The target is a PKD domain-containing protein from Bacteroidota. Its binding site is a face of β-strands with exposed aromatic side chains, bordered by loops.

Target sequence: MPKADFTATLDSSWMKYNFQNLSQQYKFVTWNFGDGTPNASAPSHIYASAGNDTVKLFAFDACGNVDSISKTISVTAPSSIGKTQEIESVRVFPNPSKNGLITIMVNSQKVGSKFSIVNILGAEILRGNCAREETQFDISTLPSGLYFLQLNGKIFKVDLQK

Starting minibinder sequence: MSPKLKEQMGIVRGLFASAREMMREDEDSDEVAEILKRILKSLIDNYEAYGLSEEEAEELKAFIDEKMEEFERERRRR

In silico complex, binder last:
Amino acid sequence: MPKADFTATLDSSWMKYNFQNLSQQYKFVTWNFGDGTPNASAPSHIYASAGNDTVKLFAFDACGNVDSISKTISVTAPSSIGKTQEIESVRVFPNPSKNGLITIMVNSQKVGSKFSIVNILGAEILRGNCAREETQFDISTLPSGLYFLQLNGKIFKVDLQK
Amino acid sequence: MSPKLKEQMGIVRGLFASAREMMREDEDSDEVAEILKRILKSLIDNYEAYGLSEEEAEELKAFIDEKMEEFERERRRR
Repeated sequence: MPKADFTATLDSSWMKYNFQNLSQQYKFVTWNFGDGTPNASAPSHIYASAGNDTVKLFAFDACGNVDSISKTISVTAPSSIGKTQEIESVRVFPNPSKNGLITIMVNSQKVGSKFSIVNILGAEILRGNCAREETQFDISTLPSGLYFLQLNGKIFKVDLQK
Repeated sequence: MSPKLKEQMGIVRGLFASAREMMREDEDSDEVAEILKRILKSLIDNYEAYGLSEEEAEELKAFIDEKMEEFERERRRR
């Protein structure tokens, strides 16, 4: 019979929690992060909203037996987010960028996502992929101006102000 | 969609994500798929224990079938 267990640690900078799976006698685990995002296998998650969320871990063995455990966590907003705005599960920052370094943060289910950067005319300037939940890339060789990052059907404005 | 059905669909998504991750880590693809199918069958067979109606169980099964078809196409291409 599987035994579900985990720990949770807040990453104070980015509304992100890191989880350590402590389950025993299992083959598969899945996570429910309490914010309506899909369950995932990866041990961390970026929250869009501050507040309390209930995290539930499900542990399954090879026979289909399951055990689960729930723990409530407190998600705090970075001090620079002053008012009630919902933070997307994909974050692109800083915006504007002063030095050309851009960070893309995605939740664990979006790791491996491909992105492209286009100019205001729609021409592709650069493409890459989110190799991990937090991926940094350098666009300092591009002229200052407005660009658009495309990822998973979403578009993010990127303002380069060197 | 009911809270119980939403929870079960989330579990199904997580199970497929876990299986894909295990296969990236050089786990035996046939063994991972076999265990995944067994777990998914258990969710359907025990739908009443999870608080689902028969209609909701049919919705869950259709969702599982769709995701399994996608998963098997990906597995064959690898």

Two binder helices lay across target F28, F58 and F60. Helix 1 also reached the target loop carrying N39 and S41, while helix 2 met the turn around target A62. All structures and binding outcomes described here were computed, and none was measured.

## Mutant 1

L15->I, within the binding region of helix 1, was predicted to disfavor binding. Leucine had rested against target F28, T30 and F60, whereas isoleucine kept only the two phenylalanines. Branching closer to the backbone may have shortened its reach in this setting. The starting design remained the parent sequence.

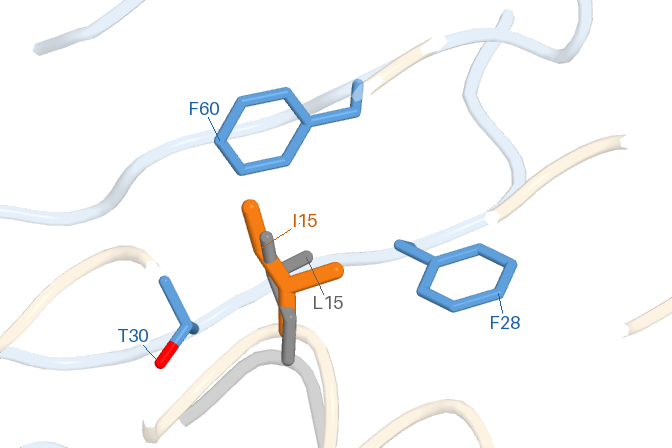
L15->I beside target F28, T30 and F60, with the old side chain gray, the new one orange and target residues blue. Only one of the repeated predictions is pictured each time, with dashes for its possible hydrogen bonds; the text counts only contacts that most of the models share.

## Mutant 2

As far as predicted binding went, S18->N + E21->P + R38->F was strongly detrimental. The original residues had formed hydrogen bonds with the target's V29 backbone, S41 and A62 backbone, respectively. The mutant could not be placed reliably. Proline may have disrupted helix 1, but its effect was not isolated, and none of the edits was kept.

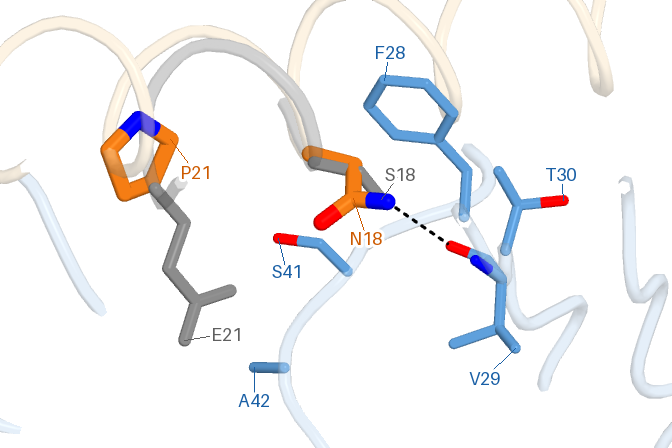
S18->N and E21->P near target F28, V29 and S41.

## Mutant 3

In the M22->K variant, the modelled interaction with the target was strengthened. Like methionine, this helix 1 lysine lay against target F28, but it added a hydrogen bond to the backbone of target K27. A hydrocarbon stem ending in a donor group apparently suited the edge of the aromatic patch, although binder L15 lost contact with target T30. This mutant became the parent sequence.

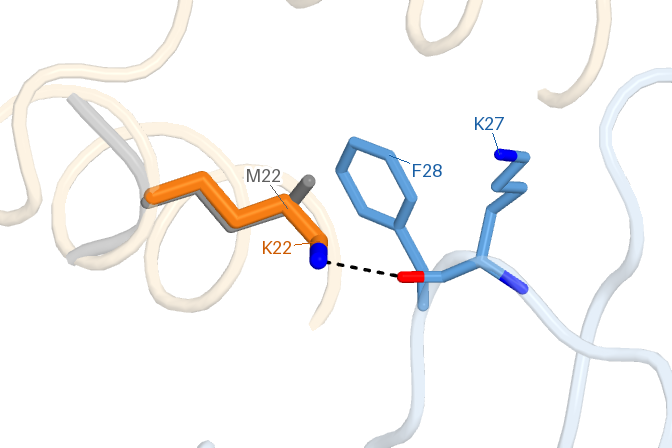
M22->K beside target K27 and F28, with the old binder laid onto the new pose.

## Mutant 4

G14->A + L36->F was predicted to disfavor binding strongly. In helix 1, glycine had only grazed the target, while alanine pressed against target T30, N39 and A40. In helix 2, phenylalanine retained leucine's contact with target F28. Binder E7 lost its salt bridge to target K56, and binder I35 left target F28, suggesting that added bulk at either site disturbed the fit. Both edits were discarded.

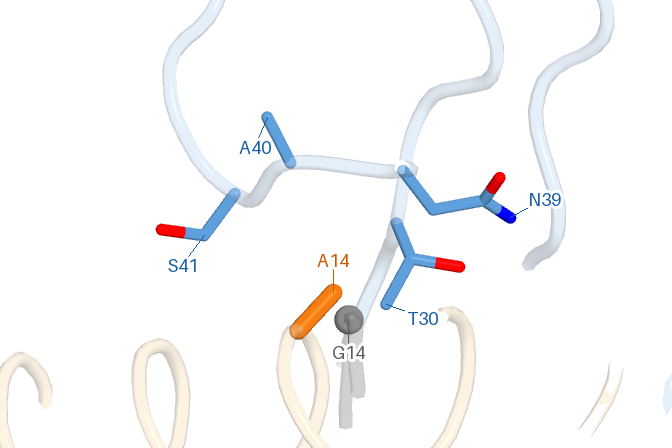
G14->A beside target T30, N39 and A40.

## Mutant 5

For computed binding, R24->A was neutral. Neither residue made a lasting target contact from this helix 1 position, which probably explains the tolerance. A hydrogen bond appeared between binder E21 and target S41 without clear benefit, and the parent sequence kept R24.

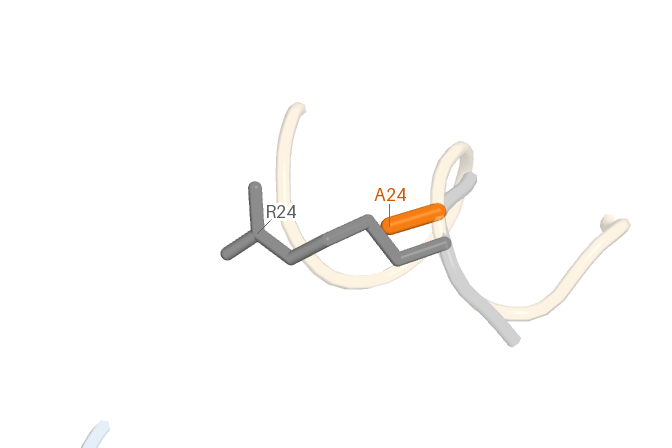
R24->A, with no target residue close enough to be drawn.

## Mutant 6

In the K6->R + L15->I + S18->Y variant, the predicted interaction was strengthened. Serine had touched target F28 and bonded to the V29 backbone. Tyrosine spread across target F28, V29 and S41 and bonded to the K27 backbone, while binder K22 gave up its contacts there. Binder I15 reached target T30 as well as F28 and F60, unlike in mutant 1, so its fit seemed to depend on its neighbors. Position 6 made no stable contact before or after.

The broad ring was a plausible source of the gain, though this mutant alone could not establish that. All three helix 1 edits entered the parent sequence.

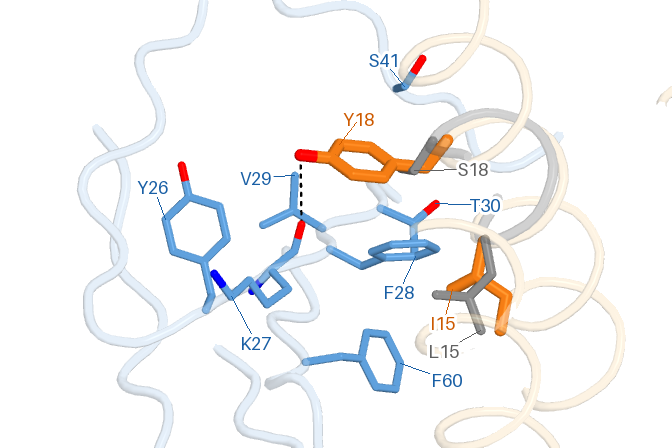
S18->Y and L15->I among target K27, F28, V29, T30, S41 and F60.

## Mutant 7

Y18->A + E21->R + V32->M strongly disfavored binding in the prediction. Of tyrosine's contacts, alanine kept only target F28, and binder E7, I11 and I15 each lost some packing. Meanwhile, binder R21 and E27 formed salt bridges with target E133 and K27, respectively, and binder M32 settled against target F28. These additions apparently could not offset a poorer fit along helix 1, and the edits were dropped.

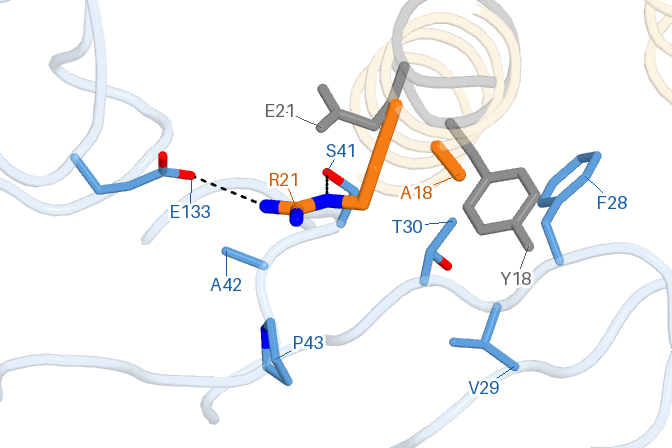
Y18->A and E21->R near target F28, S41, A42 and E133.

## Mutant 8

As far as modelled binding went, Y18->R was strongly detrimental. No dependable pose emerged to show what replaced tyrosine's contacts with target K27, F28, V29 and S41. A flexible, charged chain was presumably a poor substitute for a flat ring on this surface. The parent sequence kept Y18.

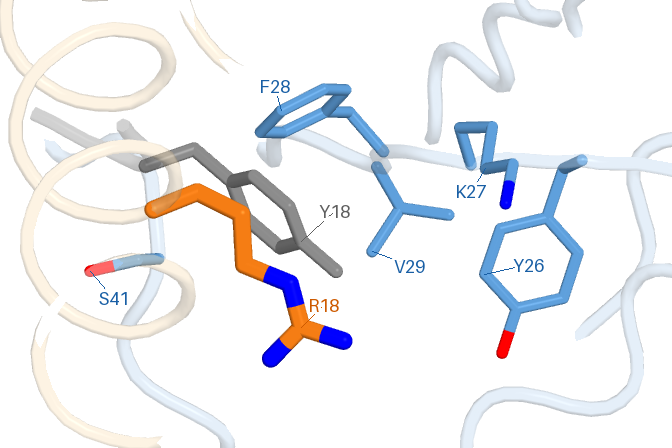
Y18->R near target K27, F28, V29 and S41.

## Mutant 9

In the I15->S + Y18->V + R38->T variant, the computed interaction was greatly weakened. The edits shrank two helix 1 residues that had covered target F28 and removed the arginine bonded to the backbone of target A62. Loss of nonpolar surface was a likely cause, but the pose was too uncertain to assign new contacts. The parent sequence stayed unchanged.

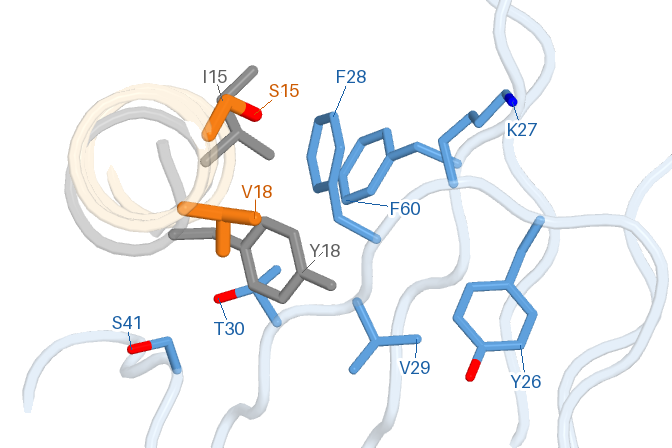
Y18->V and I15->S near target F28, V29, T30 and F60.

## Mutant 10

Y18->S + I35->V was predicted to disfavor binding strongly. Serine retained only the contact with target F28, and binder K22 returned to the backbone of target K27. In helix 2, valine still met target K27, F28 and A62. Binder E7 and I15 lost their packing against target F58 and T30, respectively, hinting that the smaller pair altered how helix 1 sat. Neither edit was retained.

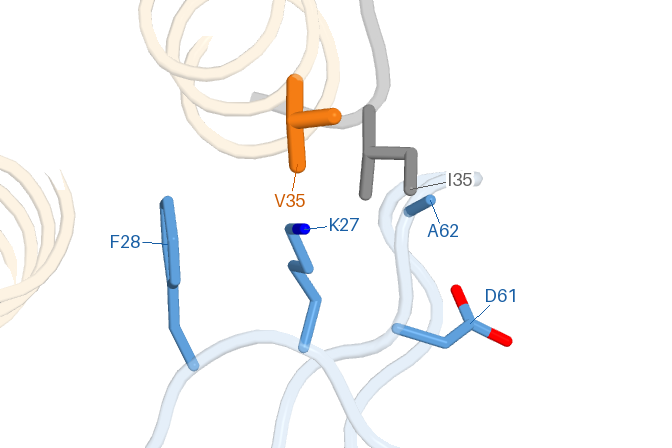
I35->V beside target K27, F28 and A62.

## Mutant 11

For predicted binding, E7->Q + G10->A + S42->E was highly detrimental. Binder E7 had paired with target K56, the backbone of binder G10 had bonded to target N39, and binder S42 had bonded to the backbone of target G64. Lost charge pairing or crowding at the two small residues could have been responsible, but without a credible pose the cause remained unresolved. The edits were set aside.

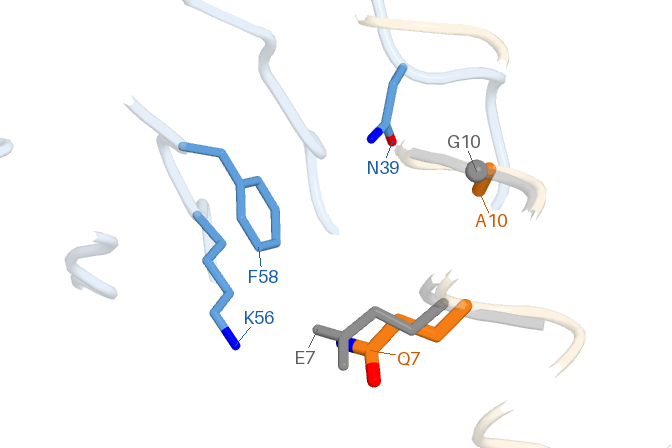
E7->Q and G10->A near target N39, K56 and F58, with the mutant laid onto the earlier design's pose.

## Mutant 12

In the R13->Y + A17->D variant, the modelled interaction was strengthened. Arginine had made no steady contact, whereas tyrosine lay against target P38. Alanine had only brushed target S41, whereas aspartate formed hydrogen bonds with both its backbone and its side chain. Aromatic rings pack well against proline, and a carboxylate can accept bonds from an amide and a hydroxyl, so either edit may have helped secure helix 1 to this loop. Both entered the parent sequence.

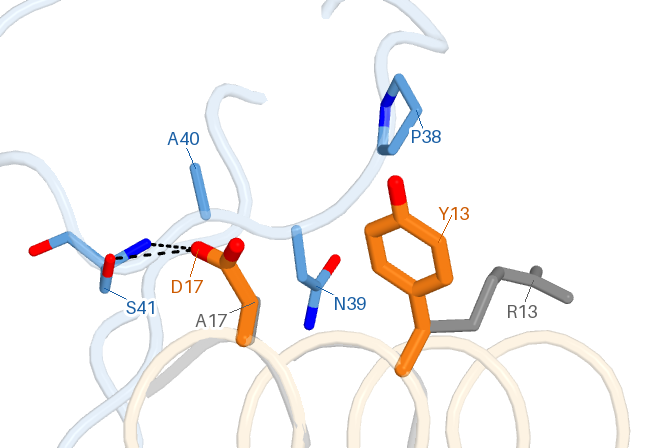
R13->Y and A17->D along target P38, N39, A40 and S41.

## Mutant 13

Y18->S, within the binding region, disfavored binding in the prediction. Serine touched target F28 and bonded to the V29 backbone but lacked tyrosine's packing on V29 and S41. Binder K22 and R38 regained hydrogen bonds to the target backbone, yet these apparently did not replace the ring's coverage. This single reversion supported a contribution from Y18 itself, which was kept.

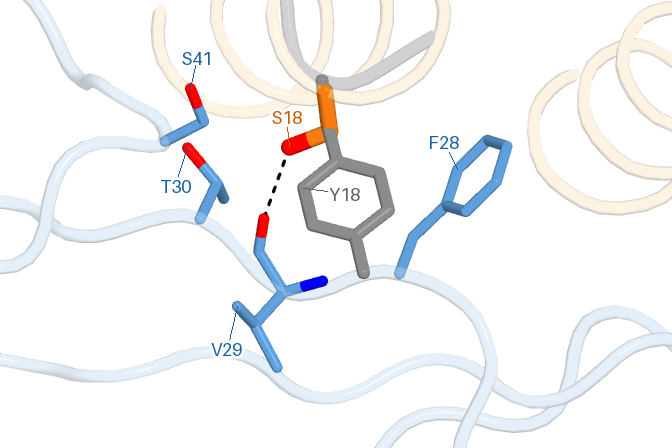
Y18->S near target F28, V29 and S41, with the old binder laid onto the new pose.

## Mutant 14

As far as computed binding went, E21->D + V32->I + R38->D was detrimental. Binder D21 gained a hydrogen bond to target S41, and I32 kept valine's contact with target F28. Binder D38, like the arginine before it, only skimmed target A62, C63 and G64. The contacts did not explain the decline, and the parent sequence was retained.

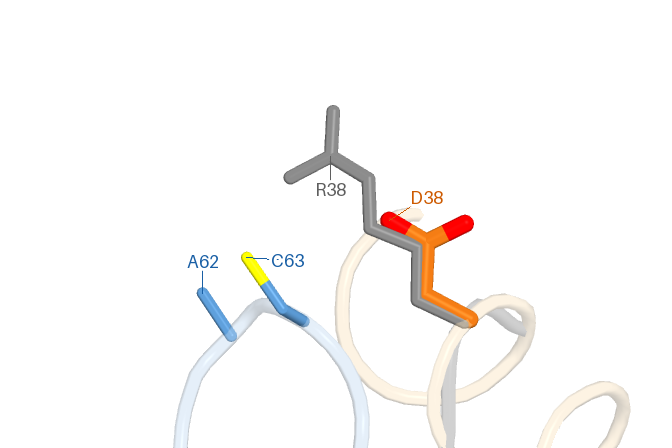
R38->D beside target A62 and C63.

## Mutant 15

In the I35->V variant, the predicted interaction was weakened. Isoleucine had reached from helix 2 to target K27, F28 and A62, but valine, one carbon smaller, missed K27. That carbon probably helped fill the space at the rim of the aromatic patch, and I35 stayed.

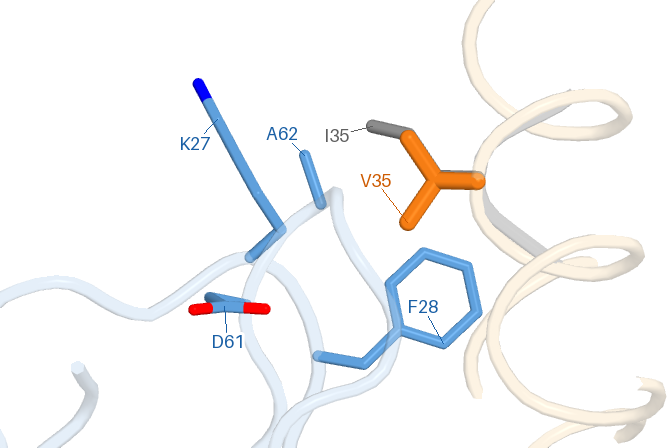
I35->V among target K27, F28, D61 and A62.

## Mutant 16

Y18->Q was expected from the model to disfavor binding. Glutamine still met target F28, V29 and S41, but bonded to the backbone of V29 instead of K27. Binder E21 and K22 gained hydrogen bonds, while binder V32 lost target F28. Reaching similar neighbors seemed insufficient without the rigid aromatic face, and tyrosine was kept.

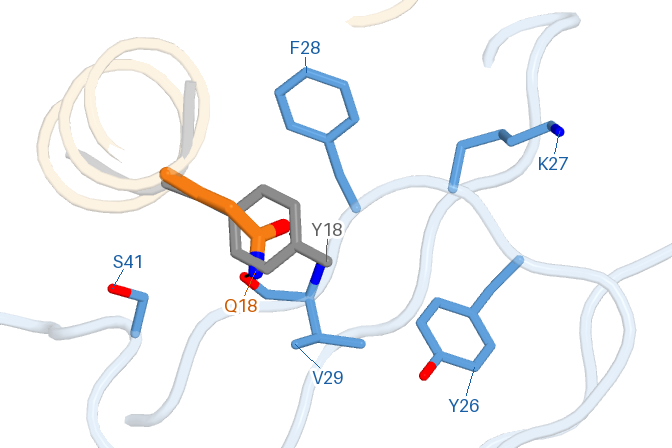
Y18->Q beside target K27, F28, V29 and S41.

## Mutant 17

For modelled binding, I15->L + D17->A was detrimental. Leucine held target F28 and F60 but lost T30, and alanine could make neither of aspartate's hydrogen bonds to target S41. Binder Y50 also left target V66. Since leucine had been preferred in mutant 1, the missing aspartate was the likelier cause, although the edits were not separated. Neither was carried forward.

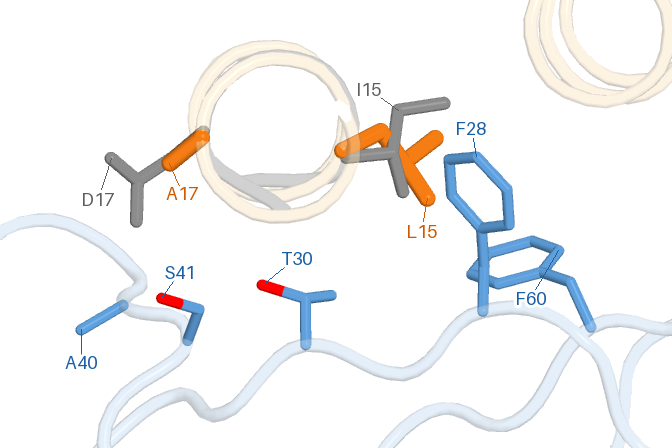
I15->L and D17->A near target F28, T30, S41 and F60.

## Mutant 18

In the M1->P + Y13->R + D17->A variant, the computed interaction was greatly weakened. Position 1, at the binder's terminus, had no stable target contact in either form. The other edits gave up the packing on target P38 and aspartate's bonds to target S41. Binder G10 lost its bond to target N39, and binder E7 and V32 lost packing. Releasing the loop at both points may have loosened the wider interface. The parent sequence stood.

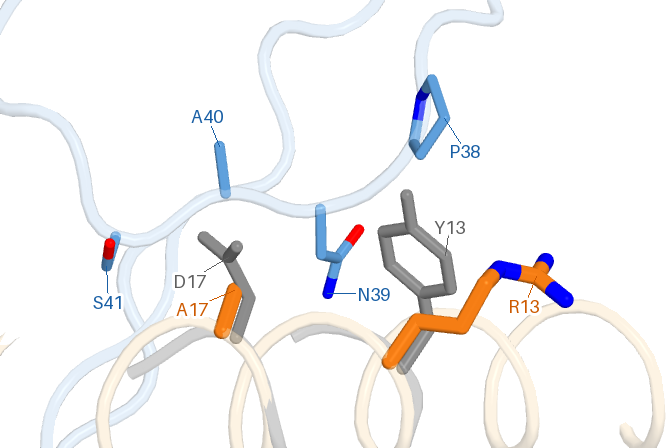
Y13->R and D17->A along target P38, N39, A40 and S41.

## Mutant 19

I39->T, within the binding region of helix 2, was predicted to disfavor binding strongly. Isoleucine had bridged target F28 and F60, while threonine reached only F60. Binder A19 and V32 also lost target F28, and binder Y18 lost target V29. A smaller, polar residue probably unsettled the hydrophobic center, and the edit was rejected.

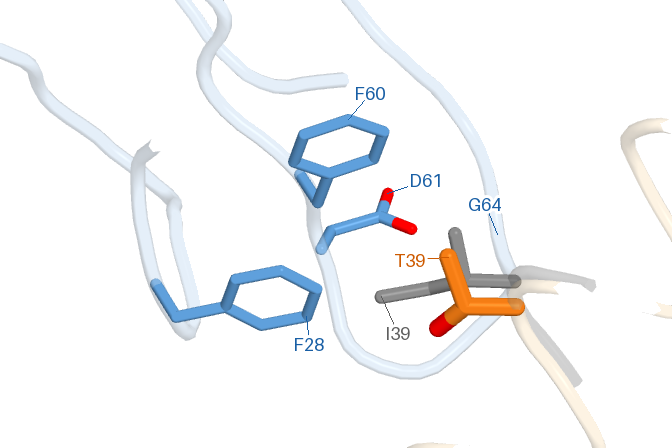
I39->T beside target F28 and F60.

## The final design

The best design was mutant 12, predicted to bind far better than the start and modelled with a confident interface. It carried K6->R + R13->Y + L15->I + A17->D + S18->Y + M22->K.

Final sequence: MSPKLREQMGIVYGIFDYAREKMREDEDSDEVAEILKRILKSLIDNYEAYGLSEEEAEELKAFIDEKMEEFERERRRR

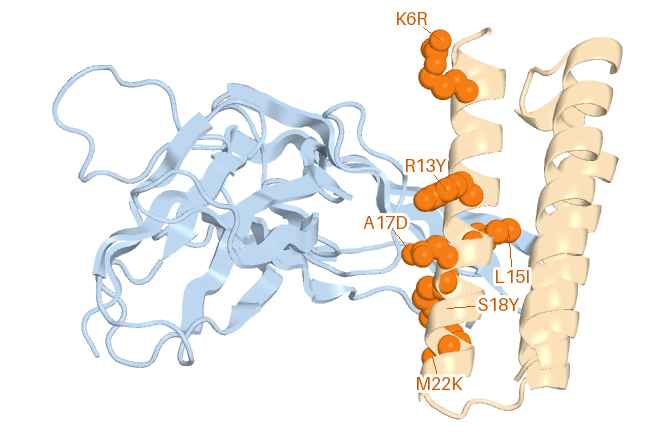
The final complex, with the target pale blue, the binder pale orange and side chains that differ from the start as orange spheres.

## What the target favored

The predictions favored a close hydrophobic cover over target F28, F58 and F60, supplied by binder I11, I15, A19, V32, I35, L36 and I39. Single edits supported isoleucine at positions 35 and 39, and tyrosine at 18, where it combined ring packing with a hydrogen bond to the target backbone. The choice between leucine and isoleucine at 15 appeared to depend on context.

Around this center, the predictions favored an aromatic residue at binder position 13 against target P38, together with aspartate at 17 against target S41. The best design also retained binder E7 opposite target K56, Y50 against target V66, and small residues at binder positions 10, 14 and 42, though none of these was tested alone.

The changes to avoid, on these predictions, were replacing the ring at 18, shortening I35, making position 39 small and polar, and stripping the contacts to the target loop. Proline within helix 1 and added bulk at its glycines were also suspect. New polar contacts at the rim generally did not make up for lost packing at the center.